# Nanobody substitutions against an archaeal Lrp/AsnC regulator

The target is an archaeal transcriptional regulator of the Lrp/AsnC family, possibly a single domain of it. The site spans an N-terminal helix, a second helix, a strand and adjoining loops.

Target: MMTMGSDMEQALTALYGEDQVAAVITLKVDTKEADRIATEIAKFDVVYDVYLVTGDTDIVAKARFKNYKGLKDFVLSSLAPISGIKDTKTLMVVTTYKEGGQSRAQS

Starting nanobody: QVQLQESGGGLVQPGGSLRLSCAASGRISSTDINSWFRQAPGKEREFVAVALFSIGRAFYADSVQGRFTVSRDDAKNTVYLQMNSLKPEDTAVYYCAILRIRGIDDMTVYWGQGTQVTVSS

A model of the two together, with the target as the first chain:
Amino acid sequence: MMTMGSDMEQALTALYGEDQVAAVITLKVDTKEADRIATEIAKFDVVYDVYLVTGDTDIVAKARFKNYKGLKDFVLSSLAPISGIKDTKTLMVVTTYKEGGQSRAQS
Amino acid sequence: QVQLQESGGGLVQPGGSLRLSCAASGRISSTDINSWFRQAPGKEREFVAVALFSIGRAFYADSVQGRFTVSRDDAKNTVYLQMNSLKPEDTAVYYCAILRIRGIDDMTVYWGQGTQVTVSS
């Protein structure tokens, strides 16, 4: 039985439990620092894809975590200290339909 | 903006059943997380159920496991809480909620107004 915290935090933790949690992380960075930052992000074991991209964001990374707490800790303790990041958005993956060129789910 | 309205509460005898409805209006996402909470007089609001219907996952508080079931009618934009084998301890105001996650730092919770459930002989 989990210790009571915020009721919504408890609900979210229960829903994601011990199942692997995947995230798509987008980063806006100083353009001259983009290669350095992407290289640093690529060194994290939880990160399996990193791209420099065109458009409204600069770097897109894909990462996997053991649970929701792992994702939260990574964003706060690993990503946040990297200098040169202007903005970060972490999108929690609900369902993977295709990955690595391989289909995962049928809709 | 999402607006939520619960209905279906009322007075019921121990052992009885009720089905609560949570009607949603506004822009709804398939990845929104639906939840039910309850608050009894003089107690803190407590978790009852949570569901992410797009992947068929639901979880329940231990106190209601096996007695309560969440479901959704997509055509009506309505989530249900089926409450069976009701006990006096289930007496509370029941709230539905939607958690919309745009990112780890960008979460919005939409709350309904609540509906009273009273289980009494």

All structures and binding effects described here are computed predictions, not measurements. Numbering is sequential along each chain rather than by an antibody scheme. Substitutions are always in the binder, and each design is built on and compared with the baseline, the best design so far.

## CDR1 and CDR3

S35K, in CDR1, is a probable impairment. Neither this design nor the starting nanobody has a reliably modelled pose, so contacts cannot explain the difference.

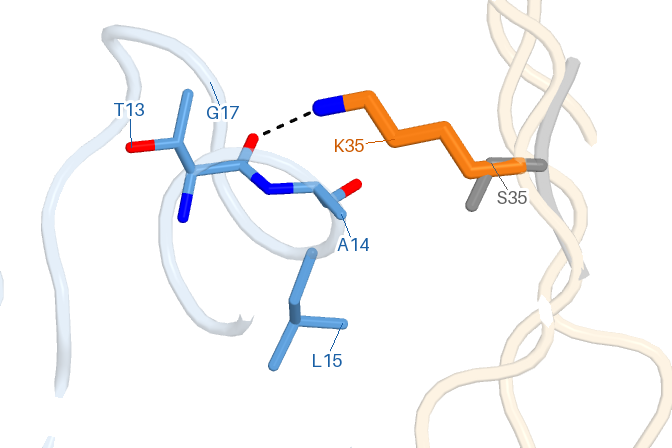
S35K near target T13, A14, L15 and G17, with the old binder overlaid on the new pose, the old side chain gray, the new one orange and target residues blue. The close-ups each come from a single predicted structure, whose polar contacts are dashed; the text counts only contacts that most of the models share.

The I104L variant, altered in CDR3, shows better predicted binding and becomes the baseline. A defined pose emerges, with L104 nestled among target Y68, L71, K72, V75 and T90 and forming a backbone-to-backbone hydrogen bond with T90. Leucine branches farther from the backbone than isoleucine, which may suit this largely hydrophobic pocket.

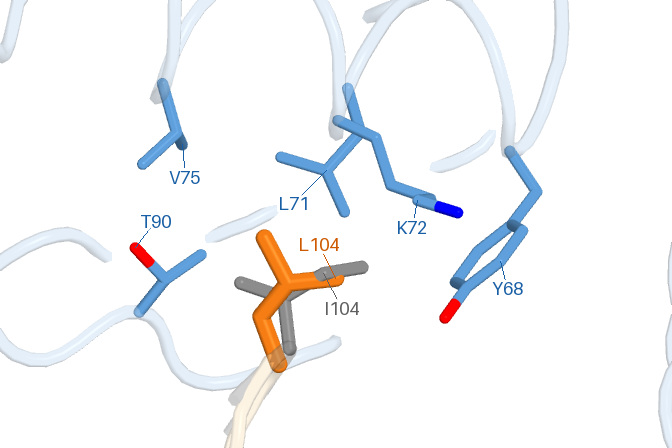
I104L with target Y68, L71, K72, V75 and T90.

## The hydrophobic face of CDR2 and CDR3

With L52A, L99I and R102Y, predicted association deteriorates sharply, and the pose becomes uncertain. In the baseline, binder L52 rests on target L15, L99 meets target M8 and L12, and R102 grazes target K89 and L91. Shortening or reshaping the leucines may loosen their fit against the helix, but the three effects cannot be separated.

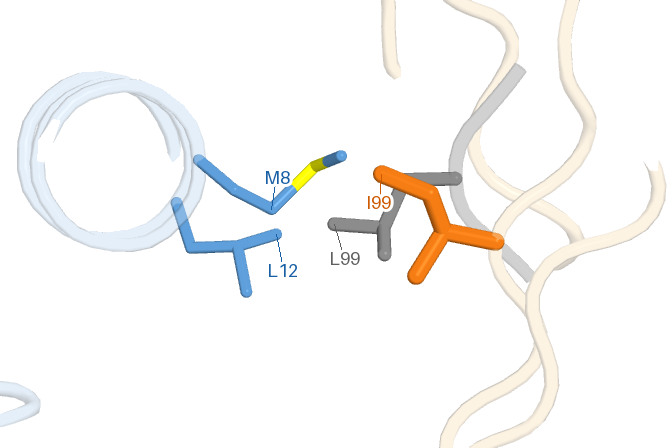
L99I with target M8 and L12.

L52W with L104N is a probable major impairment, leaving no dependable pose. Tryptophan adds bulk where L52 meets target L15, while asparagine puts a polar amide at the position that filled the hydrophobic pocket. Either could be responsible.

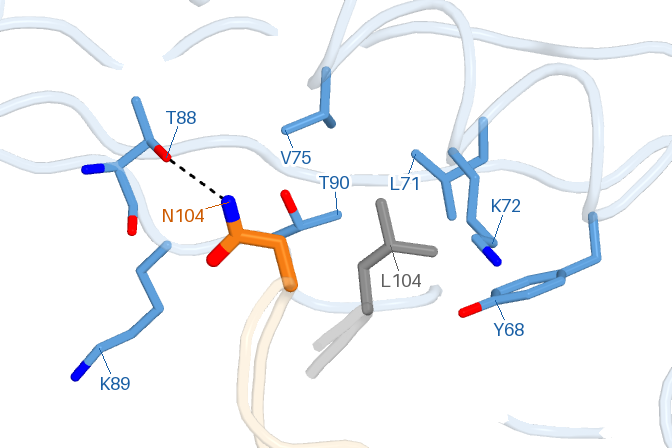
L104N with target Y68, L71, K72, V75 and strand residues T88 to T90.

The L52V, L99Y, L104I variant shows much poorer predicted binding and no settled pose. It replaces the leucines facing target L15, M8 and L12, and the pocket. Restoring the starting isoleucine at 104 may be enough to unsettle the complex, although the smaller valine and larger tyrosine could contribute.

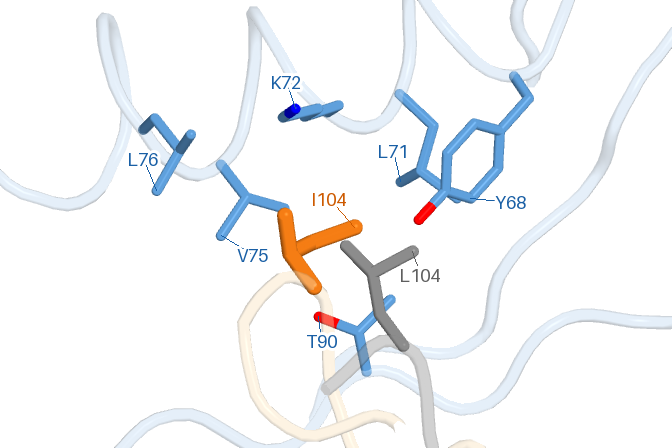
L104I with target Y68, L71, K72, V75, L76 and T90.

## The helix and its adjoining loop

With R57M in CDR2, predicted association deteriorates and the pose is unresolved. Binder R57 forms a salt bridge with target D19 that neutral methionine cannot make. That loss may matter in this baseline, without implying that the charge is always needed.

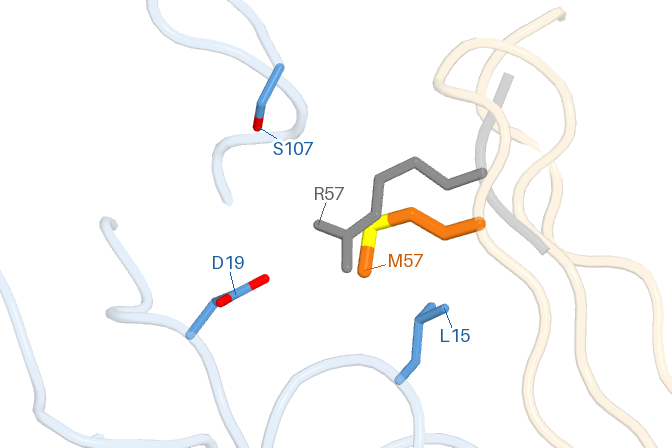
R57M with target L15, D19 and S107.

I33P with V109A is a probable wash, and neither is kept. In CDR1, proline preserves isoleucine's contact with target L15. In CDR3, V109 lies against target M8, whereas the smaller alanine only brushes M4. Binder W111 gains contact with target D7 while I101 loses target M92, shifts that may offset each other.

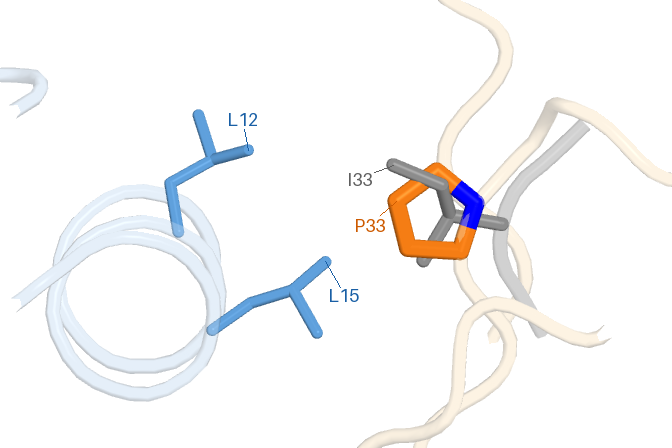
I33P with target L12 and L15.

The R57L, I101P variant shows much poorer predicted binding and cannot be placed reliably. It gives up the salt bridge to target D19 and the isoleucine that covers target M92. Proline also restricts the CDR3 backbone, so the cause need not lie at position 57.

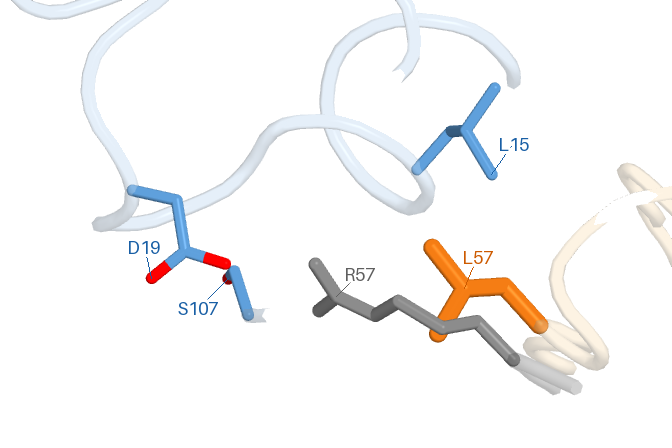
R57L with target L15, D19 and S107.

## CDR3 along the strand

With R57K, G103Y and V109A, predicted association improves greatly, and all three enter the baseline. K57 retains the salt bridge to target D19. Where glycine only skims target T90, Y103 lies across K89, T90 and L91. A109 reaches target M4 as well as the M8 that valine touches. The added aromatic surface is a plausible source of the gain, but no design isolates it.

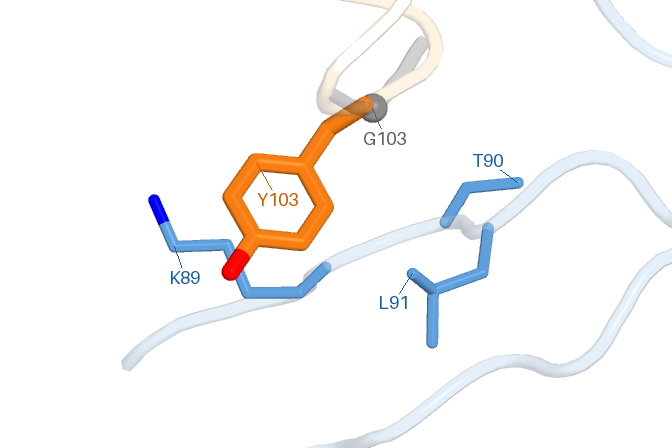
G103Y with target K89, T90 and L91.

L99V, Y103F and L104K together are a probable major impairment, with no trustworthy pose. Valine shortens the side chain facing target M8 and L12, and phenylalanine removes the hydroxyl from the ring on the strand. Lysine brings a charge to the hydrophobic pocket beside target K72, which is chemically the most suspect change, though untested alone.

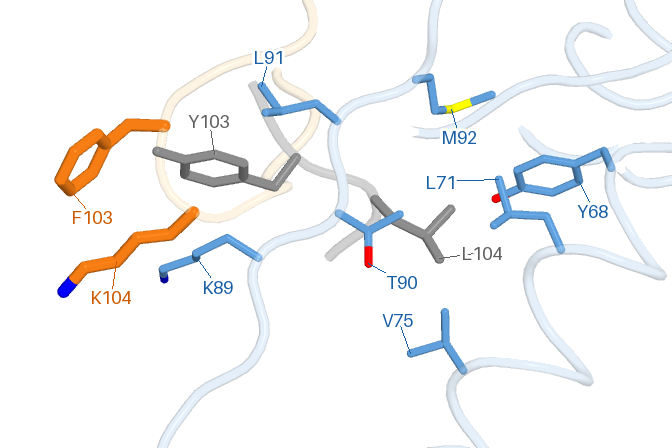
L104K and Y103F, overlaid on the earlier design's pose, with target Y68, L71, V75 and K89 to M92.

The I33N, I101E variant shows much poorer predicted binding, and its placement is uncertain. The replaced isoleucines touch target L15 and M92, respectively. An amide and a carboxylate are probably poor partners for these nonpolar side chains, since burying them costs hydration.

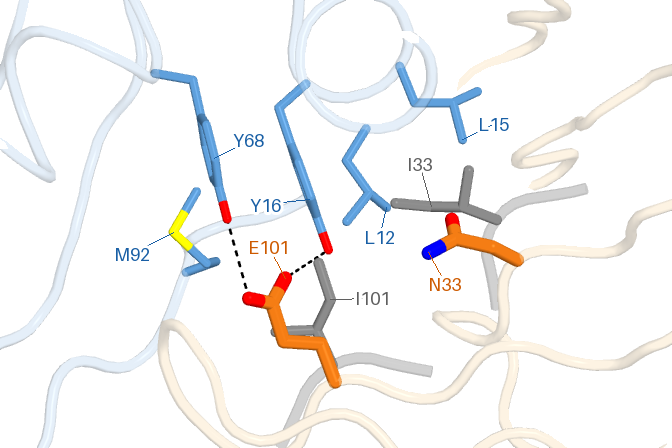
I33N and I101E with target L12, L15, Y16, Y68 and M92.

With Y103F, L104Y and A109P, predicted association deteriorates sharply. Yet F103 still covers target K89 to L91, and Y104 keeps the pocket contacts and the backbone bond to T90. P109 retains target M8 but loses M4. These modest differences do not explain so large a decline.

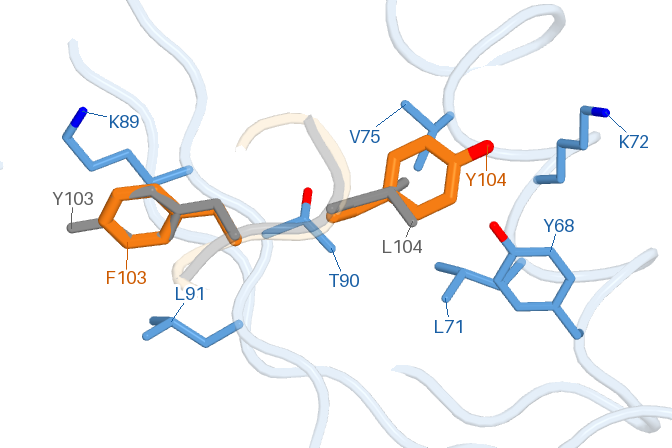
L104Y and Y103F with target Y68, L71, K72, V75 and K89 to L91.

## Around target L15 and M92

N34S with F59P is a probable improvement, and both are carried forward. CDR1 position 34 makes no consistent target contact with either residue, and P59 in CDR2 touches target A14 and L15 as phenylalanine does. Binder K57, however, now leans on target L15 and hydrogen-bonds to its backbone. The effect may therefore be indirect, with one or both substitutions letting CDR2 sit closer to the helix.

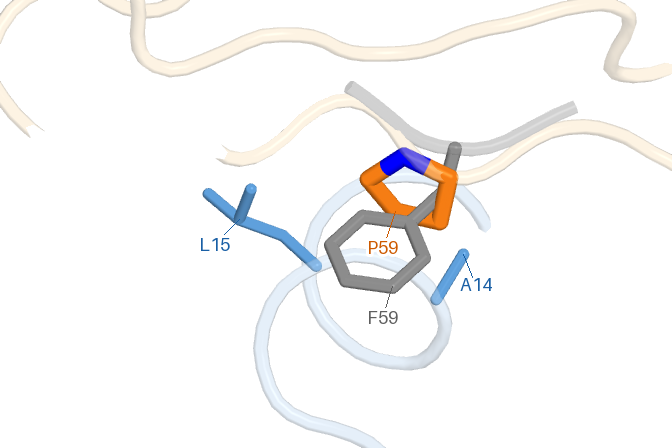
F59P with target A14 and L15.

The I101T variant shows much poorer predicted binding. Isoleucine rests against target M92, whereas the smaller, more polar threonine holds no lasting contact. This isolated substitution suggests that position 101 needs a sizeable hydrophobic side chain, consistent with the proline and glutamate designs.

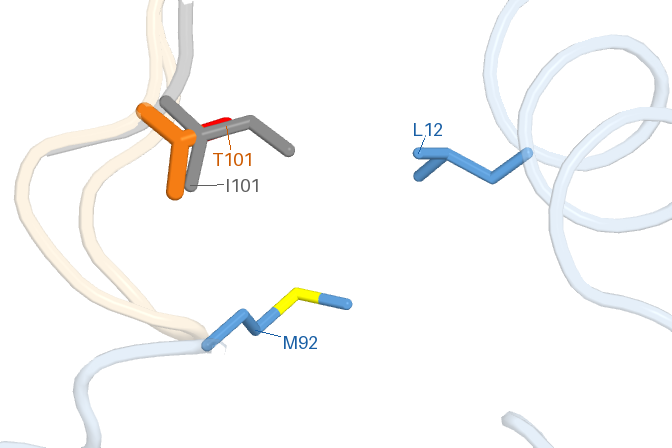
I101T with target L12 and M92.

With K57L, predicted association holds, and the baseline keeps lysine. Leucine gives up the salt bridge to target D19 and the hydrogen bond to the L15 backbone, but still touches L15. The charge thus appears dispensable in this background, in contrast to the earlier R57M result.

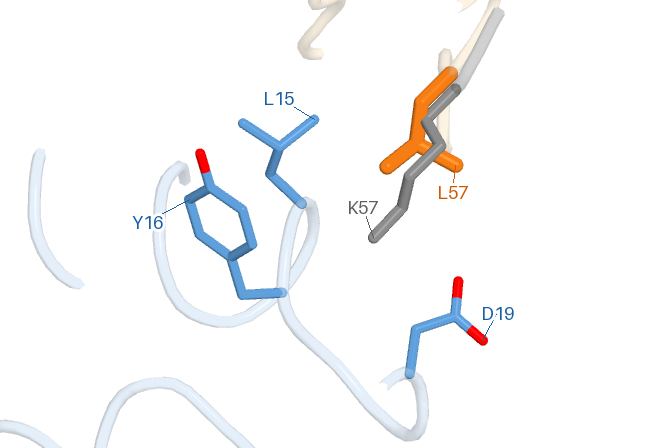
K57L with target L15, Y16 and D19.

L52I with P59S is a probable wash and is not adopted. I52 keeps target L15 and adds V94. S59 loses L15 but stays against target A14 and hydrogen-bonds to its backbone, while binder I55 gains target T95. The extra contacts bring no net predicted benefit.

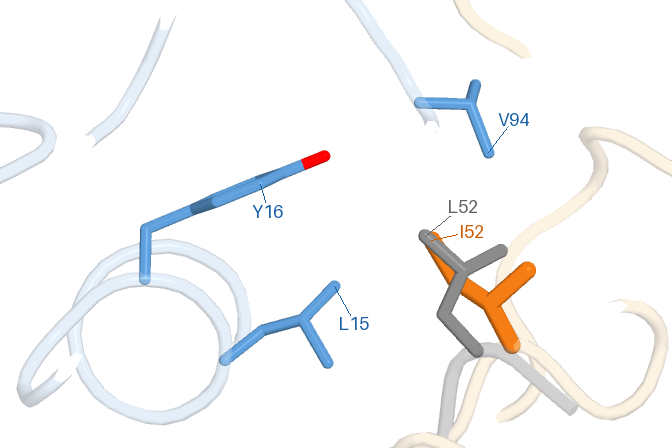
L52I with target L15, Y16 and V94.

## The assembled interface

The best design carries N34S, R57K, F59P, G103Y, I104L and V109A. It has a confidently modelled interface and far better predicted binding than the starting nanobody.

Final nanobody: QVQLQESGGGLVQPGGSLRLSCAASGRISSTDISSWFRQAPGKEREFVAVALFSIGKAPYADSVQGRFTVSRDDAKNTVYLQMNSLKPEDTAVYYCAILRIRYLDDMTAYWGQGTQVTVSS

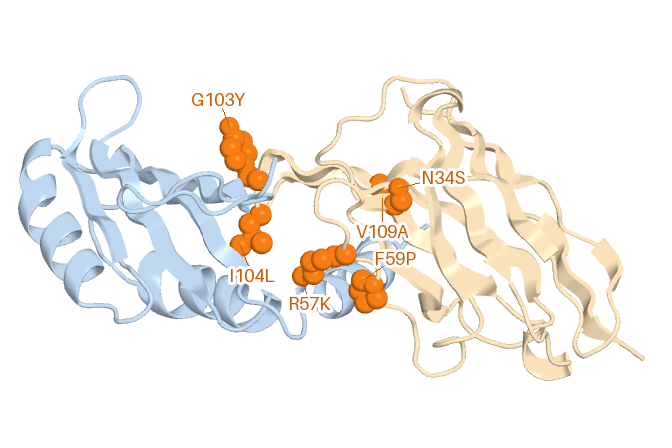
The final complex, with the target pale blue, the binder pale orange and side chains that differ from the start as orange spheres.

The predictions favor a mainly hydrophobic binder surface with CDR3 against the target's strand. The clearest preferences, each supported by a single substitution, are leucine at 104 for the pocket of target Y68, L71, K72, V75 and T90, and isoleucine at 101 for target M92. Tyrosine at 103, covering target K89 to L91, is favored as part of a combination.

Along the N-terminal helix, the modelled interface relies on nonpolar partners: binder L99 for target M8 and L12, and binder I33, V50, L52 and P59 for target L15. Framework F37, F47 and W111 extend this surface and R45 pairs with target D7, though none is varied here. Position 57 accepts lysine or leucine once the surrounding interface is established.

The predictions disfavor threonine at 101, isoleucine at 104 and, in the starting background, lysine at 35. With less certainty, because the substitutions come in groups, they also argue against polar or charged residues at 33, 101 and 104, proline at 101, tyrosine at 104, large size changes at 52 and replacement of L99.